The target is an AMP-binding enzyme C-terminal domain-containing protein from Nonomuraea.

Target sequence: MVIQLTMRQAHGLPLPASPVDGIRIMALLPAGWHKDLAQATGAIVIRVRPDEPLTSAQVGERVREILASPEVDRWELVGCHRLVTRNAREDDR

Starting minibinder sequence: SPRDNVEPLLSFGKGLERIRREMIRRAREGGRAVLDEYERYYENMIRELKELEREIKAAGASEEALRLIRELIRMAKANLRLVRRMKRQ

Modelled complex:
């Protein structure tokens, strides 16, 4: 299961996104999650694969708690959705 | 753990290659305005990576982490040079 996280600067500031904060955010995510930075201009996009069975809502809640940290609290989670691979073989439940 | 400090840097490096490809694609369509945006973006990135390097060095980061962040700075500088070349064409 892969979940895509999209974060933007809070309060709509026009400054370009800095992927350096992406490093800080990934370091704060749970150590067991596989993480991949997919930055588009103006946002931080991280794809995560949790090491436990979490819903996208549960992942989003944990990420919002992490974004409350002072070092990254200028970022707001604006997208949290599961990237669903179609069950072509029906091996996944 | 020391592994945790290194993994975000590795992931960031993979992200930089995707961003470079996206920049080239968008610049073909959006021209100078897109290139101006990416020039500022990479300038900001280099400045922030250098600050992060100083921070983690003062905090006792491993030589592997320091080597990785220096490589990220080199990659960002190469991307900035590419953007500037594209603007001059």
């Amino acid at each position: 299961m892969v979940i895509q996280l999209t974060m933007r600067q809070a309060h709509g500031l026009p400054l370009p996104a800095s992927p350096v904060d992406g490093i800080r955010i990934m370091a704060l995510l749970p150590a067991g999650w596989h993480k991949d930075l997919a930055q588009a201009t103006g946002a931080i996009v991280i794809r995560v694969r949790p090491d436990e069975p979490l819903t996208s809502a549960q992942v989003g809640e944990r990420v919002r708690e992490i974004l409350a940290s002072p070092e990254v609290d200028r970022w707001e989670l604006v997208g949290c959705h599961r990237l669903v691979t179609r069950n072509a073989r029906e091996d996944d439940r | 753990s020391p592994r945790d400090n290194v993994e975000p840097l590795l992931s960031f490096g993979k992200g930089l290659e995707r961003i470079r490809r996206e920049m080239i694609r968008r610049a073909r369509e959006g021209g100078r305005a897109v290139l101006d945006e990416y020039e500022r973006y990479y300038e900001n990135m280099i400045r922030e990576l250098k600050e992060l390097e100083r921070e983690i060095k003062a905090a006792g980061a491993s030589e592997e982490a320091l080597r990785l962040i220096r490589e990220l700075i080199r990659m960002a500088k190469a991307n900035l040079r590419l953007v500037r070349r594209m603007k001059r064409q």

All structures here, and all judgments of whether a change helps, harms or preserves binding, are computed rather than measured.

## Mutant 1: F12K

Swap in F12K and the design ends up a far weaker predicted binder. In the starting design, F12 on the binder's first helix packs against P19, V20 and I23 of a target helix and L37 of a target strand. With lysine there, no reliable binding arrangement emerges. The likely reason is that this nonpolar patch suits an aromatic ring and offers nothing to compensate for burying a charge. The starting design remains the current lead.

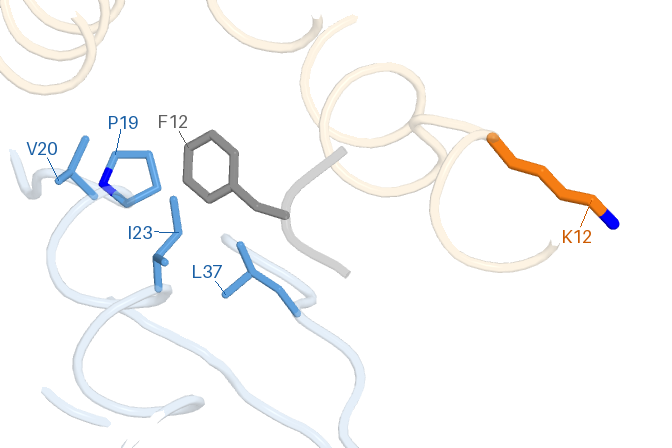
F12K laid onto the earlier pose, with the old side chain in gray, the new one in orange and target residues P19, V20, I23 and L37 in blue. In every panel, a dashed line is a polar contact in that particular model; the text follows the consensus of the predictions, so the two can differ.

## Mutant 2: E7D

For the E7D mutant, the computed verdict is detrimental. E7, on the binder's first helix, only grazes target W33, yet the aspartate version cannot be placed on the target with confidence. The change keeps the charge and shortens the side chain by one carbon, so reach may matter, but such a faint contact does not explain the loss.

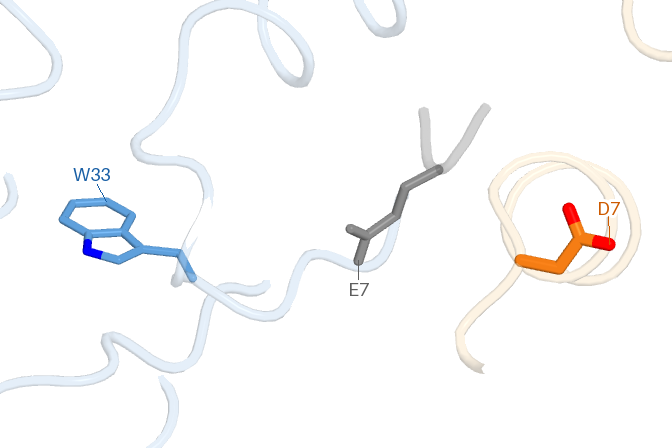
E7D laid onto the earlier pose, beside target W33.

## Mutant 3: L52T

Were the binder to take on L52T, the expected result would be a large loss of binding. L52, on its second helix, rests against target V20 and I23, whereas the threonine mutant finds no convincing pose. Threonine is shorter, more polar and less comfortable in a helix, so it probably covers these hydrophobic side chains poorly.

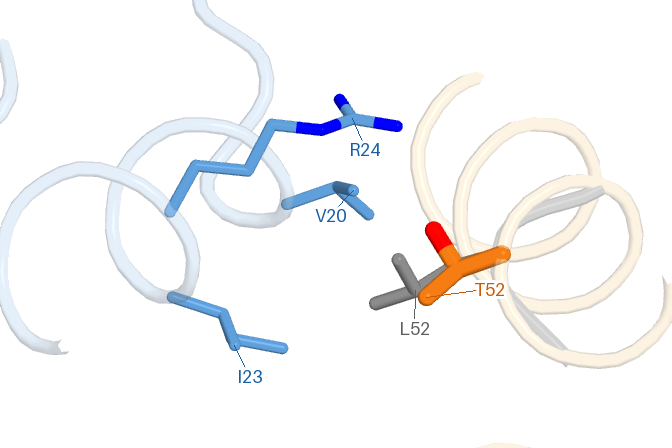
L52T laid onto the earlier pose, with target V20, I23 and R24.

## Mutant 4: K14R

Put in K14R and the model gives a stronger binder. K14, on the binder's first helix, has no lasting contact with the target, while R14 forms a salt bridge with D36 on the target strand. Arginine keeps the positive charge but carries it on a broader group with a little more reach. That may help it engage the strand in this design, though it does not establish that the bridge is required. This mutant becomes the current lead.

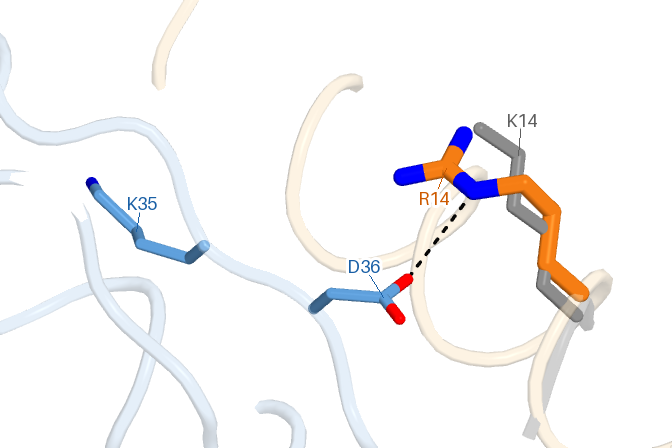
K14R with target K35 and D36.

## Mutant 5: Y41N

The Y41N mutant is predicted to be detrimental. Y41, on the binder's second helix, lies against target P19, A40 and T41 and hydrogen-bonds to the backbone of A40. Asparagine merely brushes target A17, and binder E48 also loses its packing on target S18. A small amide apparently cannot replace a ring that both covers surface and holds a hydroxyl out to the target backbone. The current lead keeps Y41.

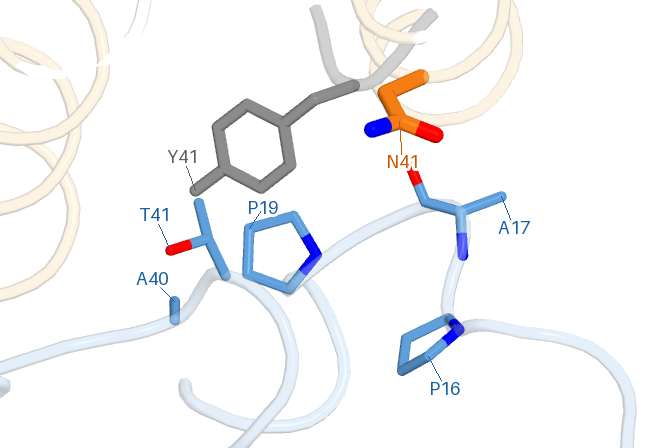
Y41N with target P16, A17, P19, A40 and T41.

## Mutant 6: P8V

If the binder took on P8V, predicted binding would fall sharply. P8, early in its first helix, fits against I23, M26 and A27 of the target helix. Valine still reaches I23 and M26 but loses A27, and binder S11 no longer packs on target M26. Both side chains are nonpolar, which suggests that the fit depends on proline's compact ring or the backbone shape it imposes.

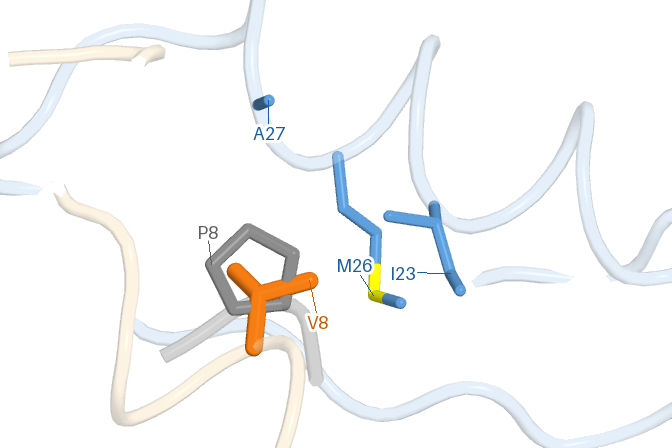
P8V with target I23, M26 and A27.

## Mutant 7: S11N

Swap in S11N and the modelled binder ends up much weaker. In the current lead, S11 on the first helix packs against target M26 and hydrogen-bonds to the backbone of target K35 and L37. The asparagine mutant yields no trustworthy complex. Since asparagine can also form hydrogen bonds, the likelier problem is its extra bulk so close to the target backbone.

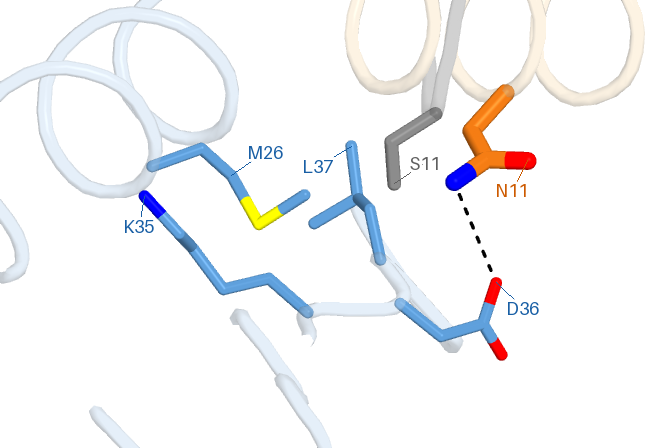
S11N with target M26, K35, D36 and L37.

## Mutant 8: E48R

The computed verdict on E48R is strongly detrimental. E48, on the binder's second helix, hydrogen-bonds to target S18 and packs against S18 and V20; with arginine, the binder's placement becomes uncertain. The site lies at the start of a target helix, where exposed backbone amides generally favor negative charge. A longer, positive side chain may be a mismatch in both size and charge.

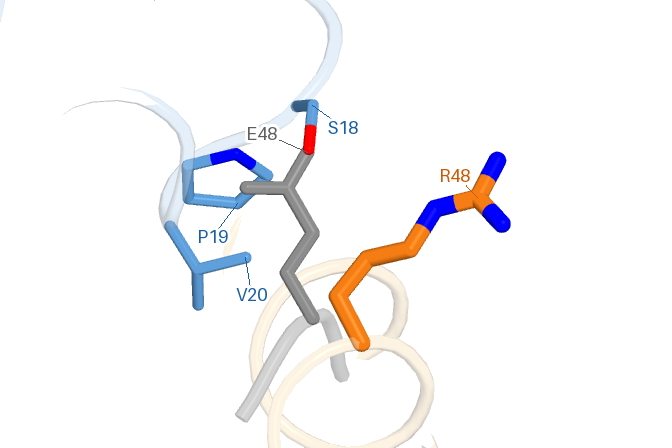
E48R with target S18, P19 and V20.

## Mutant 9: L9V

Were the binder to adopt L9V, a loss of binding would be expected. L9, on its first helix, packs against target I23, but the shorter valine holds no steady contact and the pose shifts. Binder I19 now meets target P19, binder Y38 meets target L15, and binder Y41 hydrogen-bonds to the backbone of target P16. Meanwhile, binder P8 comes away from target M26 and A27, and binder S11 from M26. The new contacts seem not to make up for unseating this part of the first helix, and L9 stays.

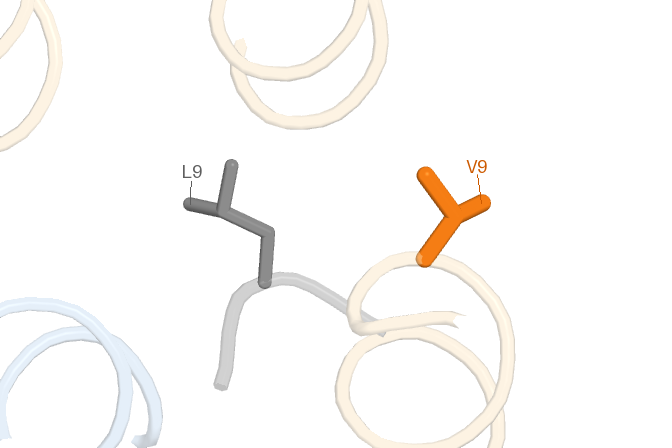
L9V with the old binder laid onto the new pose and no target residue close enough to draw.

## Mutant 10: L49W

Introduce L49W and the prediction is a far weaker binder. L49, on the binder's second helix, packs against target V20, while the tryptophan mutant has no dependable pose. The large, rigid indole probably does not fit the space that leucine occupies. More hydrophobic surface is useful only where there is room for it.

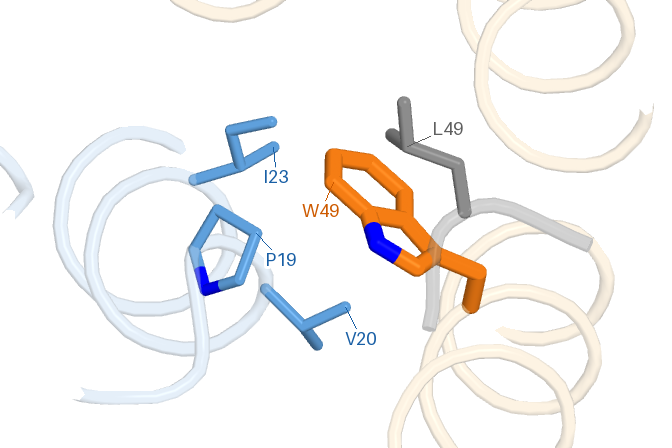
L49W with target P19, V20 and I23.

## Mutant 11: P8L

The P8L mutant is computed to be severely detrimental. Proline's packing against target I23, M26 and A27 gives way to a complex that cannot be modelled with confidence. Leucine is generally better in helices than valine, so valine's branching near the backbone is unlikely to be the whole problem at binder position 8. Both results point toward a need for proline's shape.

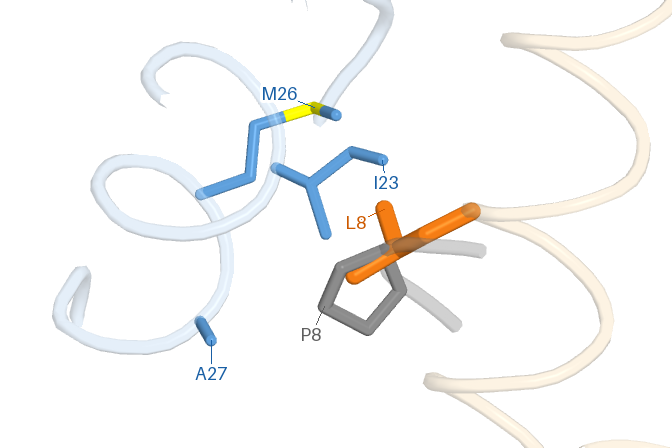
P8L with target I23, M26 and A27.

## Mutant 12: S11A

Should the binder take on S11A, the predicted result would be an improvement in binding. Alanine keeps the packing against target M26 and gives up serine's hydrogen bonds to the backbone of target K35 and L37. Those bonds may barely repay the cost of stripping water from a hydroxyl, and alanine also favors a helix. Together with S11N, this suggests that smallness matters more here than polarity. The current lead now carries S11A/K14R.

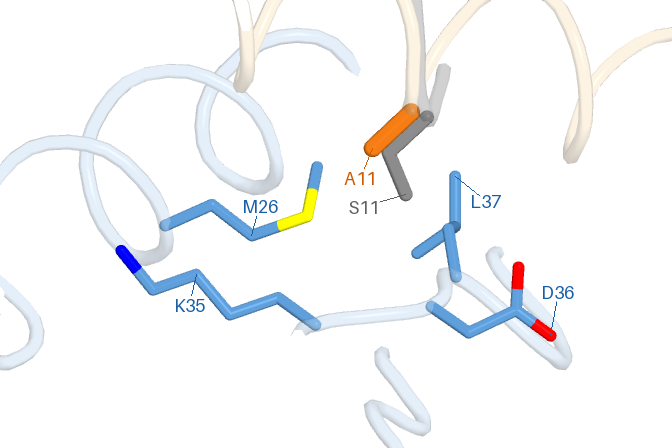
S11A with target M26, K35, D36 and L37.

## Mutant 13: G15F

Swap in G15F and the design ends up a far stronger predicted binder. G15, on the binder's first helix, has no side chain and hardly reaches target L37. Phenylalanine packs against target L37, Q39 and A40, along the strand and into the following loop. The ring plausibly fills vacant space, and replacing flexible glycine may also steady the helix. The current lead becomes S11A/K14R/G15F.

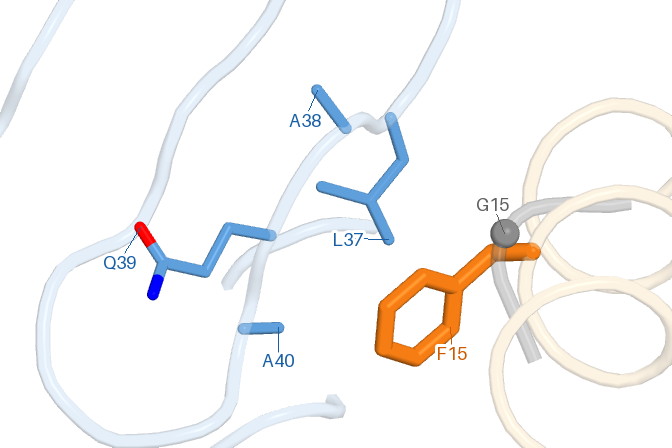
G15F with target L37, A38, Q39 and A40.

## Mutant 14: N5S

For N5S, the modelled verdict is inconsequential. N5, near the start of the binder's first helix, leans on target A27, whereas serine makes no persistent contact. This peripheral touch appears to contribute little. With no clear gain, the change is not carried forward.

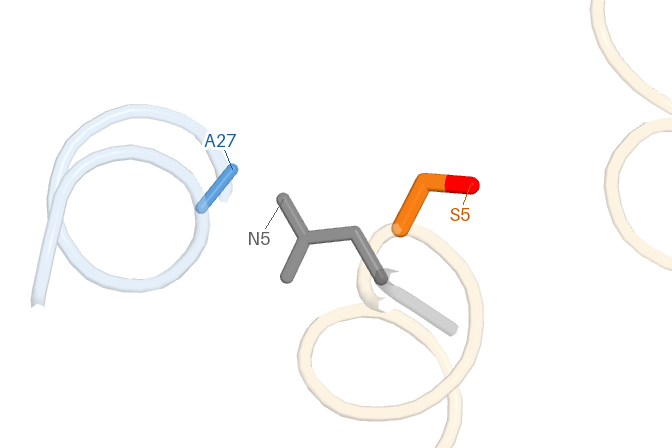
N5S with target A27.

## Mutant 15: R14N

Were the binder to take on R14N, essentially no change in binding would be expected. In the current lead, R14 forms a salt bridge with target D36 and a hydrogen bond to the backbone of target K35. Asparagine keeps neither, so the contacts do not explain the tie. Arginine helped before S11A and G15F were present, and perhaps the improved interface depends on it less. The current lead retains R14.

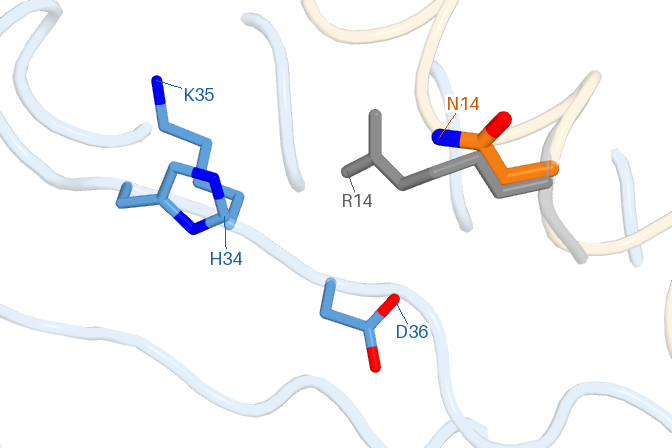
R14N with target H34, K35 and D36.

## Mutant 16: E48D

Put in E48D and the mutant is predicted to bind much like the current lead. Here, binder E48 packs against target S18 and V20. Aspartate keeps the V20 contact and hydrogen-bonds to S18, while binder N44 loses its hydrogen bond to the backbone of target A17. Set beside E48R, this suggests that either acid suits the start of the target helix. E48 stays.

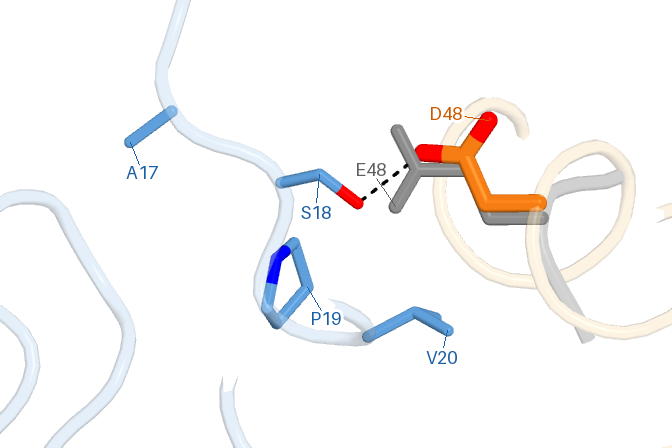
E48D with target A17, S18, P19 and V20.

## Mutant 17: P8M

The computed verdict on P8M is highly detrimental. Methionine preserves proline's contacts with target M26 and A27 and reaches target K35, but loses target I23. Valine, leucine and methionine all fare much worse at binder position 8, which supports the inference that proline's geometry matters more than hydrophobicity alone.

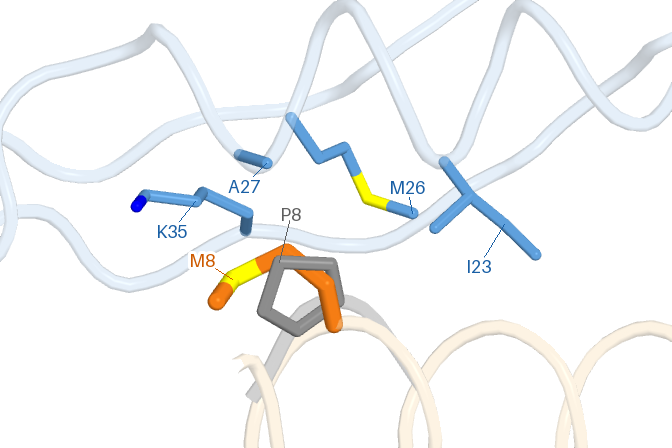
P8M with target I23, M26, A27 and K35.

## What the predictions favor

The best design overall is S11A/K14R/G15F, which has a confidently modelled interface and is predicted to bind far better than the start.

Final sequence: SPRDNVEPLLAFGRFLERIRREMIRRAREGGRAVLDEYERYYENMIRELKELEREIKAAGASEEALRLIRELIRMAKANLRLVRRMKRQ

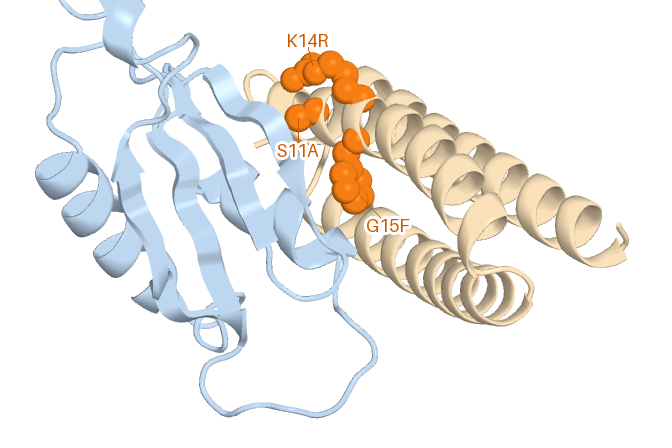
The whole final complex, with the target in pale blue, the binder in pale orange and the side chains changed by S11A/K14R/G15F as orange spheres.

The predictions favor a binder whose first two helices cover the target's nonpolar surface around P19, V20, I23, M26 and L37 with closely fitting side chains. On the binder's first helix, that means proline at 8, leucine at 9, a very small residue such as alanine at 11, and phenylalanine at 12 and 15. On the second, it means tyrosine at 41 and leucine at 49 and 52.

Around this core, the models prefer glutamate to aspartate at binder position 7, which in the final design hydrogen-bonds to target H34 and the backbone of target K35. Either acid serves at binder position 48. Arginine beats lysine at 14, although asparagine does about as well as arginine in the final design, and position 5 accepts asparagine or serine.

The predictions argue against lysine at binder position 12, arginine at 48, added bulk at 11 or 49, shorter side chains at 9, 41 or 52, and trading proline 8 for a larger hydrophobic residue.